# Sequence Variants of a 69-Residue Minibinder against a TetR/AcrR Family Regulator Domain

The target was the TetR/AcrR family transcriptional regulator C-terminal domain-containing protein from *Streptomyces prunicolor*.

Target sequence: MADDLGVDRKAINHHVRDLATLLRLAALDAFAEGSDGYSIGADATWQDAVRAYAHALVEGMIAAADFSEHLRPDAALITKFVGPTEGLVGRLYDAGFTDEETVRTLAMLSNLCIAHGRDVVYVTGGGAPPRPAMLREGLAAAPPETHPNLARLAAAGIDTYDRAQLDLSIETLIAGTQALRPAING

Starting binder sequence: SFEEVIARLEKPENREAIRAFVDILKKFGVGLSGELSEETKKEIREQLKSKYREYFGEDIDEELLNRLF

Predicted complex (target, then binder):
């Protein structure tokens, strides 16, 4: 009995681990294929590179949707996106960004894109309600007169899981970077 | 072994093979919530086995497929 149960538990653990490994491989491949459309012209500005990088990264996140829980910010994921990242870094340096400015811009851009992609995947995959519905549910316990601005916002029901939201985020990052770094050519 | 199959699929020259495996997994909803029926698992195993032979010219170990699905 105990030996049979031990064998059964070991077989179950191998099944779960092996399937997770296969799904992670599938997630990395789907990400790489979804982001494979990255391309910038020889004369691309650093702003063009930011836009191309962001769209490729988000498309990769969305493409992995069925397997997205297995994507982690680890070396394997970074390896699948090295080319677009190298291209962006090169254009930032050409525009006069310092090492620190480049790393901080990349971090901000990456965080923005990954969060957006995850939101789209969670909402379209049924794992989380859209933000307007979450807001209404979270506010239901309090009288609406205690939060009139949030009540107004919840009633507007604005979709933030679309291309318009992503483009706003990208252009805000570009514009803010230009405003804070007037010596950058571009 | 399973590790050998994964290592093979990770090689850049086998990109089309890994894509075919991913397409099968997506087709049957592997990795989504909910359990797969035994009939679905059998179909997944047959399609993965068929694609592995197509790309590598040899049979994948069926015991490994049975452990996965």
């Amino acid at each position: 009995m105990a030996d049979d149960l031990g064998v059964d538990r070991k077989a179950i653990n191998h099944h779960v681990r092996d399937l997770a490994t296969l799904l992670r491989l599938a997630a990395l491949d789907a990400f790489a294929e979804g982001s494979d459309g990255y391309s910038i012209g020889a004369d691309a500005t650093w702003q063009d590179a930011v836009r191309a990088y962001a769209h490729a990264l988000v498309e990769g996140m969305i493409a992995a949707a069925d397997f997205s829980e297995h994507l982690r910010p680890d070396a394997a994921l970074i390896t699948k996106f090295v080319g677009p990242t190298e291209g962006l870094v090169g254009r930032l340096y050409d525009a006069g960004f310092t090492d620190e400015e480049t790393v901080r811009t990349l971090a901000m851009l990456s965080n923005l894109c990954i969060a957006h992609g995850r939101d789209v995947v969670y909402v379209t995959g049924g794992g989380a309600p859209p933000r307007p519905a979450m807001l209404r549910e979270g506010l239901a316990a309090a009288p609406p007169e205690t939060h009139p601005n949030l009540a107004r916002l919840a009633a507007a029901g604005i979709d933030t899981y679309d291309r318009a939201q992503l483009d706003l985020s990208i252009e805000t990052l570009i514009a803010g970077t230009q405003a804070l770094r007037p010596a950058i050519n571009g | 072994s399973f590790e050998e199959v994964i290592a093979r699929l990770e090689k850049p020259e086998n990109r089309e093979a890994i894509r075919a495996f991913v397409d099968i997994l997506k087709k049957f909803g592997v990795g989504l919530s909910g359990e797969l029926s035994e009939e679905t698992k059998k179909e997944i195993r047959e399609q993965l086995k068929s694609k592995y032979r197509e790309y590598f010219g040899e049979d994948i170990d069926e015991e490994l497929l049975n452990r996965l699905f």

No binding was measured for any of these designs; the structures and the effects described are both the output of a structure prediction model.

## 1. F69I

The replacement F69I came out behind the parent sequence in the prediction. Phe69 was the last residue of the binder, in the loop after helix 4, where its ring lay against Leu19 and Leu22 of the target. With isoleucine there, the model no longer placed the binder dependably, so no new contacts could be read. Isoleucine is also hydrophobic, so the loss probably reflected the missing aromatic ring. The parent sequence was kept.

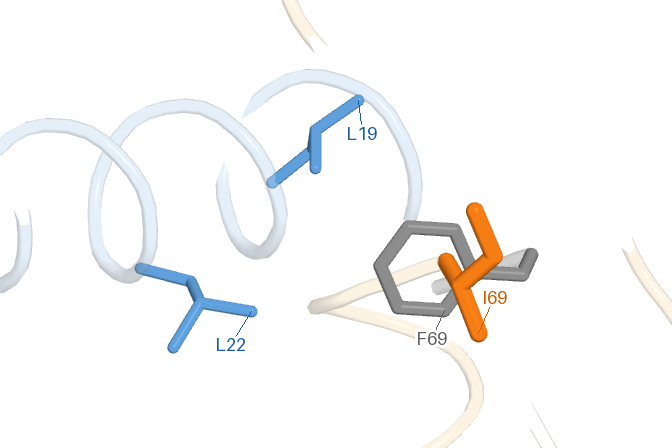
Close-up of F69I laid onto the earlier design's pose, with the old side chain gray, the new one orange, and target residues Leu19 and Leu22 blue. Only one of the repeated predictions is pictured each time, with dashes for its possible hydrogen bonds; the text counts only contacts that most of the models share.

## 2. R19E

R19E, a single replacement in helix 2 of the binder, was predicted to be harmful. Arg19 had formed salt bridges with Asp29 and Glu33 of the target and also rested against Glu33. Glutamate reversed the charge, and the predicted binding position became unreliable. Repulsion between the new negative charge and the two target acids is the likely reason. Arg19 therefore stayed in the parent sequence.

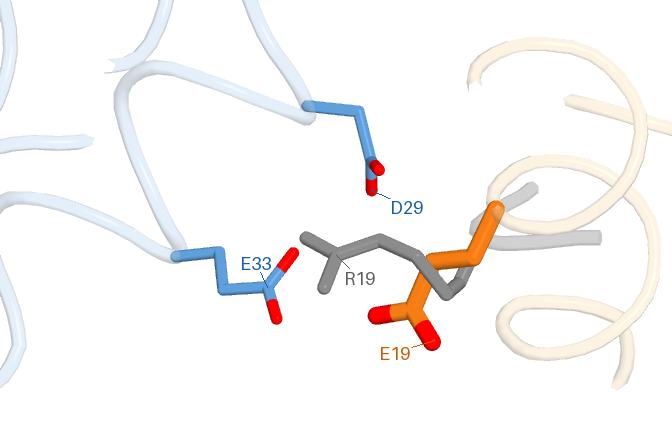
Close-up of R19E, with target residues Asp29 and Glu33.

## 3. F2Y, E10L and V30W

This variant combined F2Y and E10L, both in helix 1 of the binder, with V30W in a loop. It fell behind the parent sequence in the prediction. Phe2 had covered Asp18 and Thr21 of the target, Glu10 had lain against Leu25, and Val30 had made only slight contact with Leu19, Leu23 and Phe67. None of the three new side chains could be assigned a trustworthy set of contacts. The old contacts do not explain the result: a leucine near the target's Leu25 might even have been expected to help. The harm could not be traced to any one replacement, and the parent sequence was unchanged.

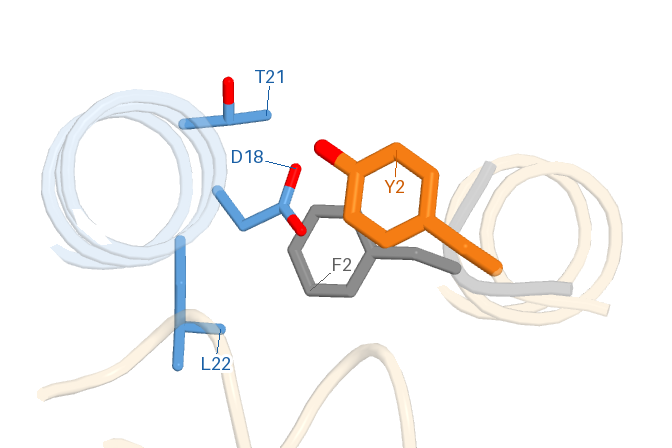
Close-up of F2Y laid onto the earlier design's pose, with target residues Asp18, Thr21 and Leu22.

## 4. L68N

L68N was predicted to be harmful on its own. Leu68, near the end of helix 4 of the binder, had sat against Asp18 and Leu19 of the target. Asparagine is polar, and with it the model gave no firm placement of the binder. The simplest inference is that a hydrophobic contact with the target's Leu19 had been given up. The leucine was retained.

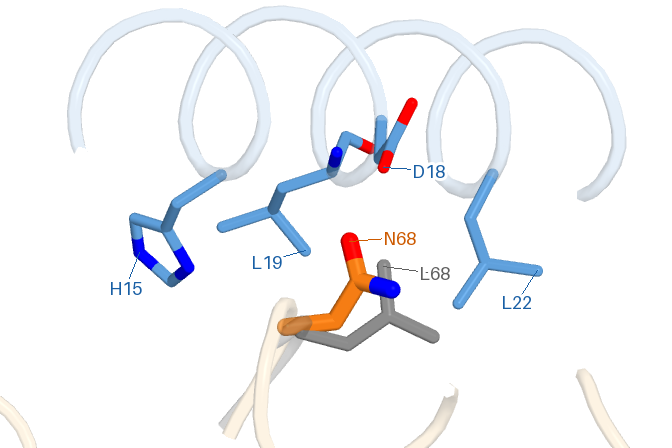
Close-up of L68N laid onto the earlier design's pose, with target residues His15, Asp18, Leu19 and Leu22.

## 5. E10L, R19M and L25E

Here E10L in helix 1 was joined by R19M and L25E in helix 2, and the variant came out behind in the prediction. In the parent sequence, Glu10 touched the target's Leu25, Arg19 paired with Asp29 and Glu33, and the binder's own Leu25 lay against Leu22 and Phe67 of the target. No dependable interface was predicted after the changes. Methionine could not keep the salt bridges, and glutamate put a charge beside two hydrophobic target residues; either may have contributed, but the variant did not separate them. The parent sequence again stood.

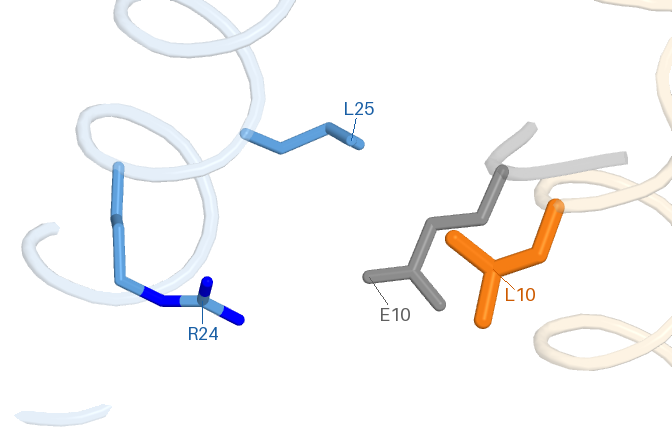
Close-up of E10L laid onto the earlier design's pose, with target residues Arg24 and Leu25.

## 6. V22W and L68N

V22W was paired with L68N, and the pair was predicted to be harmful. Val22, in helix 2 of the binder, had touched Ala26 and Asp29 of the target, while Leu68 had covered Asp18 and Leu19. The contacts of the new side chains remained uncertain. L68N had already been harmful alone, so it may account for the result, and what the much larger tryptophan did at position 22 stayed unresolved. Neither replacement was carried forward.

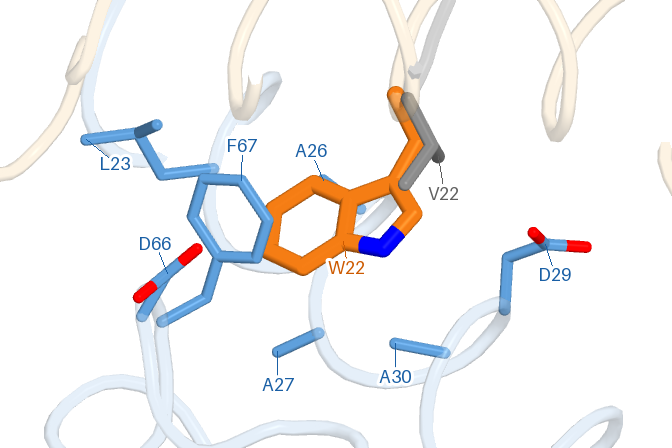
Close-up of V22W laid onto the earlier design's pose, with target residues Leu23, Ala26, Ala27, Asp29, Ala30, Asp66 and Phe67.

## 7. R15Y and R19K

The next variant carried two helix 2 replacements, R15Y and R19K, and ranked behind the parent sequence in the prediction. Arg15 had held no lasting contact with the target, whereas Arg19 had bridged to Asp29 and Glu33. Lysine preserves the positive charge at position 19, so charge alone does not explain the loss there. With both positions changed and no reliable interface to inspect, the cause remained open. Both arginines were kept.

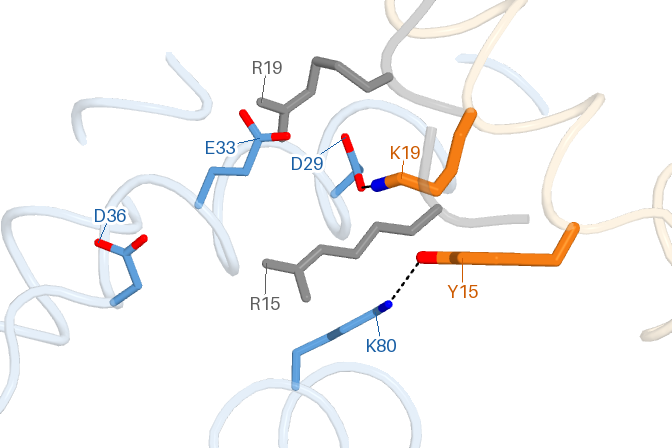
Close-up of R19K and R15Y, with target residues Asp29, Glu33, Asp36 and Lys80.

## 8. R67K and L68F

R67K and L68F, neighbours in helix 4 of the binder, were together predicted to be harmful. Arg67 had made a salt bridge with Asp18 of the target, and its backbone had hydrogen-bonded to His15; Leu68 had lain against Asp18 and Leu19. Lysine kept the charge and phenylalanine kept the hydrophobic character, yet the model settled on no clear interface. A larger side chain at position 68 may have fitted poorly, though R67K was not tested separately. The parent sequence was not replaced.

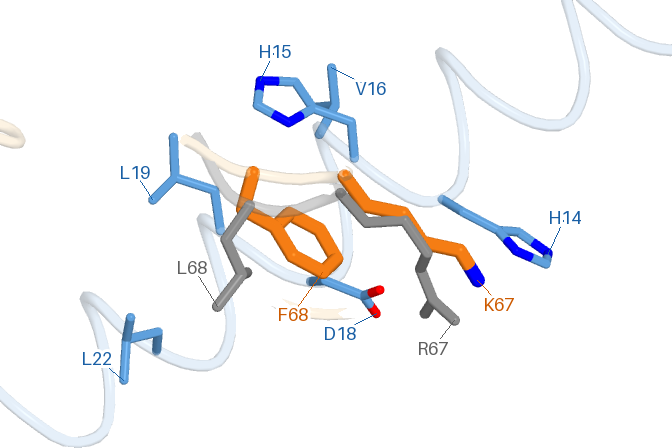
Close-up of L68F and R67K laid onto the earlier design's pose, with target residues His14, His15, Val16, Asp18, Leu19 and Leu22.

## 9. V22I and L68F

V22I in helix 2 was combined with L68F in helix 4, and this variant too came out behind in the prediction. Val22 had touched the target's Ala26 and Asp29, and Leu68 its Asp18 and Leu19. Both new residues were hydrophobic and larger than those they replaced, but their contacts could not be read with confidence. Extra bulk is a possible cause, with no way to say at which position. Valine and leucine remained.

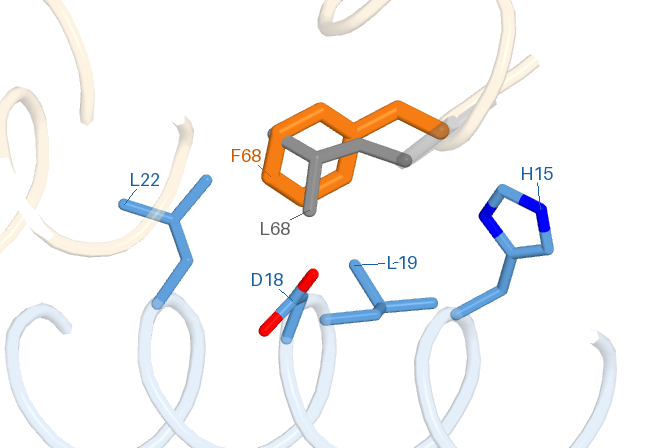
Close-up of L68F, with target residues His15, Asp18, Leu19 and Leu22.

## 10. R15E and V22I

R15E and V22I, both in helix 2 of the binder, were predicted to be harmful as a pair. Arg15 had no lasting partner on the target, and Val22 touched Ala26 and Asp29. No reliable contacts emerged for either new residue. Glutamate brought negative charge to a helix facing target acids, which may have been unfavourable, but V22I was present as well. The parent sequence was still the starting one.

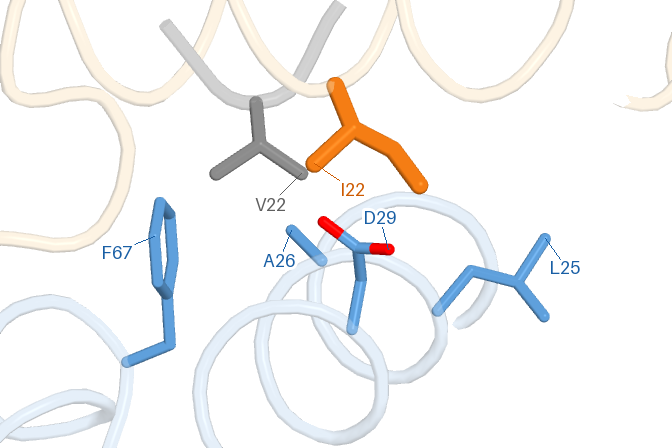
Close-up of V22I, with target residues Leu25, Ala26, Asp29 and Phe67.

## 11. R19S, K26R and G34T

This variant joined R19S and K26R in helix 2 with G34T in a loop, and it came out ahead in the prediction. Ser19 gave up the salt bridges of Arg19 with the target's Asp29 and Glu33 but hydrogen-bonded to Asp29. Lys26 had lain against Phe67 of the target; Arg26 kept that contact and its side chain added a hydrogen bond to the backbone of Ala63. Position 34 had no lasting target contact before or after. The added bond at position 26 may have helped, but the three effects were not separated. All three replacements entered the parent sequence.

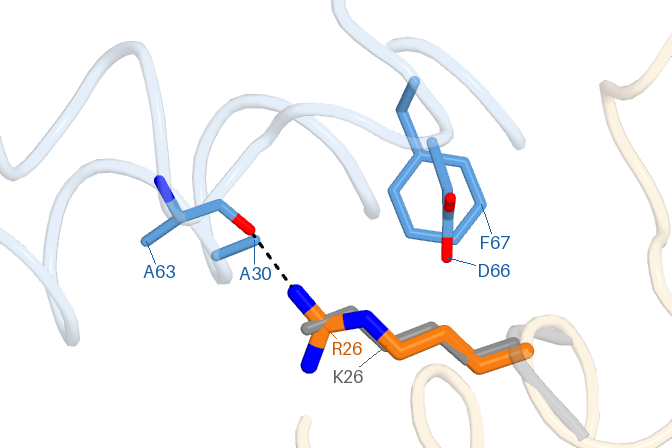
Close-up of K26R, with target residues Ala30, Ala63, Asp66 and Phe67.

## 12. R15K and L64I

R15K in helix 2 and L64I in helix 4 were together predicted to be helpful. In the new parent sequence, Arg15 had formed a salt bridge with Asp36 of the target; Lys15 instead paired with Asp29 and Glu33. Position 64 held no lasting target contact with either residue, and Phe69 lost its contact with the target's Leu22. Pairing with two acids rather than one may explain the gain, although L64I was not isolated. Both replacements were carried forward.

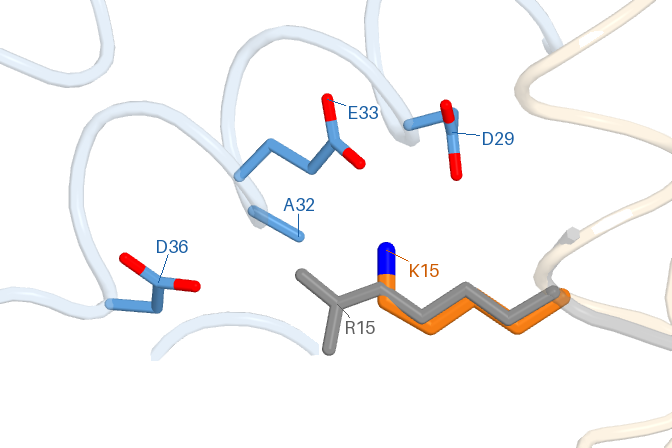
Close-up of R15K, with target residues Asp29, Ala32, Glu33 and Asp36.

## 13. V22A and L68A

V22A and L68A fell far behind the parent sequence in the prediction. Val22 had by now touched Phe67 of the target as well as Ala26 and Asp29, and Leu68 still covered Asp18 and Leu19. Alanine shortened both side chains, and no settled interface was predicted. Lost hydrophobic surface is the likely reason, shared in unknown proportion between the two sites. Neither alanine was adopted.

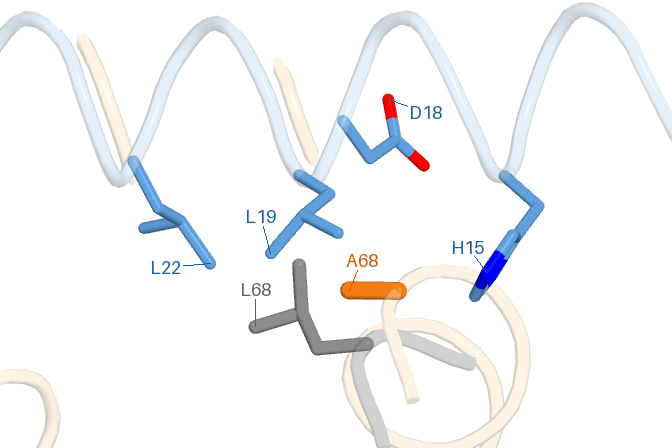
Close-up of L68A, with target residues His15, Asp18, Leu19 and Leu22.

## 14. V22R

V22R, a single replacement in helix 2, came out ahead in the prediction. Val22 had touched Ala26, Asp29 and Phe67 of the target. Arg22 kept the contacts with Ala26 and Phe67, reached Ala30, and formed salt bridges with Asp29 and Glu33. Elsewhere in the binder, Ile6 gained contact with the target's Leu25 while Leu9 lost it, and Lys15 now also lay against Asp29. A positive charge beside two acids probably accounts for the improvement. Arg22 joined the parent sequence.

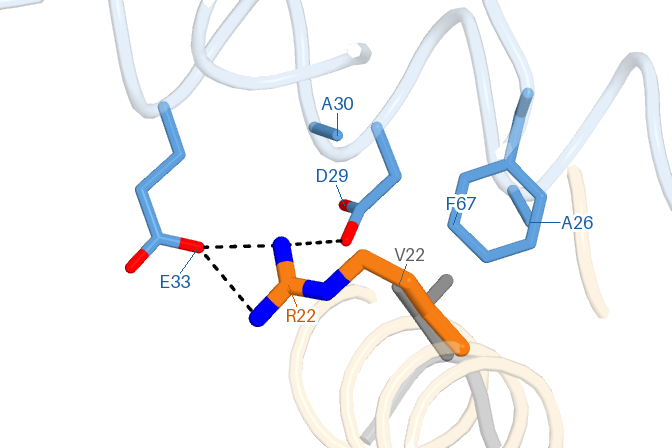
Close-up of V22R, with target residues Ala26, Asp29, Ala30, Glu33 and Phe67.

## 15. F2V and R22I

F2V in helix 1 and R22I in helix 2 were predicted to be strongly harmful together. Phe2 had covered the target's Asp18 and Thr21, and Arg22 had paired with Asp29 and Glu33 while touching Ala26, Ala30 and Phe67. The model found no dependable arrangement for the new residues. Isoleucine could not form the salt bridges, and valine was smaller than phenylalanine and lacked its ring; both losses may have counted. The parent sequence from V22R was retained.

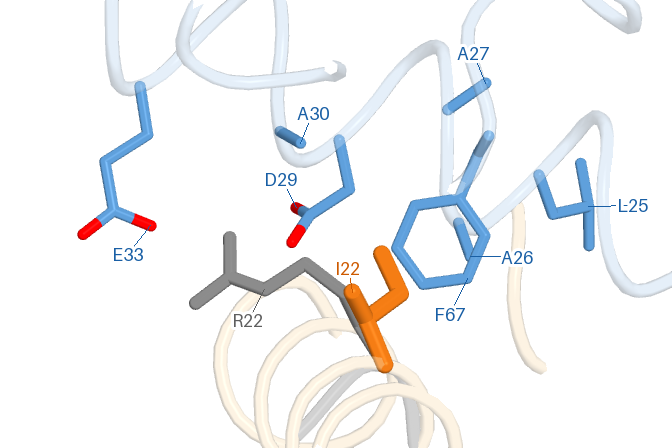
Close-up of R22I laid onto the earlier design's pose, with target residues Leu25, Ala26, Ala27, Asp29, Ala30, Glu33 and Phe67.

## The best design

The variant completed by V22R was the best overall, far ahead of the starting sequence in the prediction. It carried R15K, R19S, V22R, K26R, G34T and L64I.

Final binder sequence: SFEEVIARLEKPENKEAISAFRDILRKFGVGLSTELSEETKKEIREQLKSKYREYFGEDIDEEILNRLF

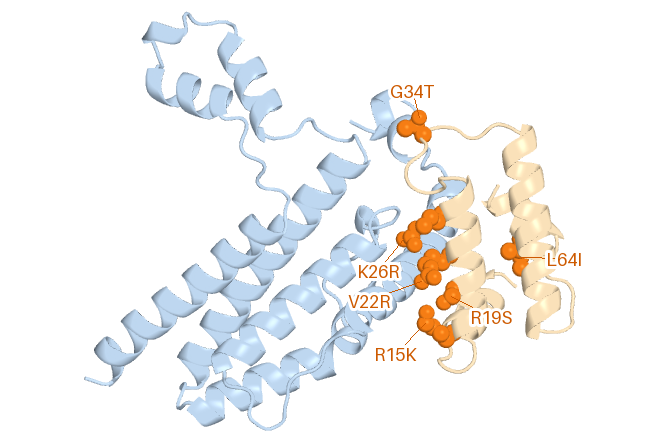
The whole final complex, with the target pale blue, the binder pale orange, and the side chains that differ from the start shown as orange spheres.

## What this target wants from a binder

The predictions favored a hydrophobic face with positive charge beside it. In the final model, Phe2, Ile6, Ile18, Leu25, Val30, Leu68 and Phe69 of the binder met a target surface that included Leu19, Leu22, Leu25 and Phe67. Phenylalanine was favored at position 69, where isoleucine alone was harmful, and leucine at position 68, where asparagine alone was harmful. Phenylalanine and alanine at 68 also failed, but only in company. Phe2 was likewise best left alone, though its replacements were never tested singly.

Asp29 and Glu33 of the target called for positive charge, most clearly through Arg22, the one helpful replacement tested alone. Lys15 made the same pairings in a helpful variant. At position 19, a negative charge was harmful; serine was acceptable alongside K26R and G34T, so a salt bridge there was not essential. Arg26 suited the region around Ala63, Asp66 and Phe67, with its own share of the gain still unproven.

The predictions therefore advise against placing acids opposite Asp29 and Glu33, polar residues at position 68, or purely hydrophobic side chains at position 22 in place of arginine.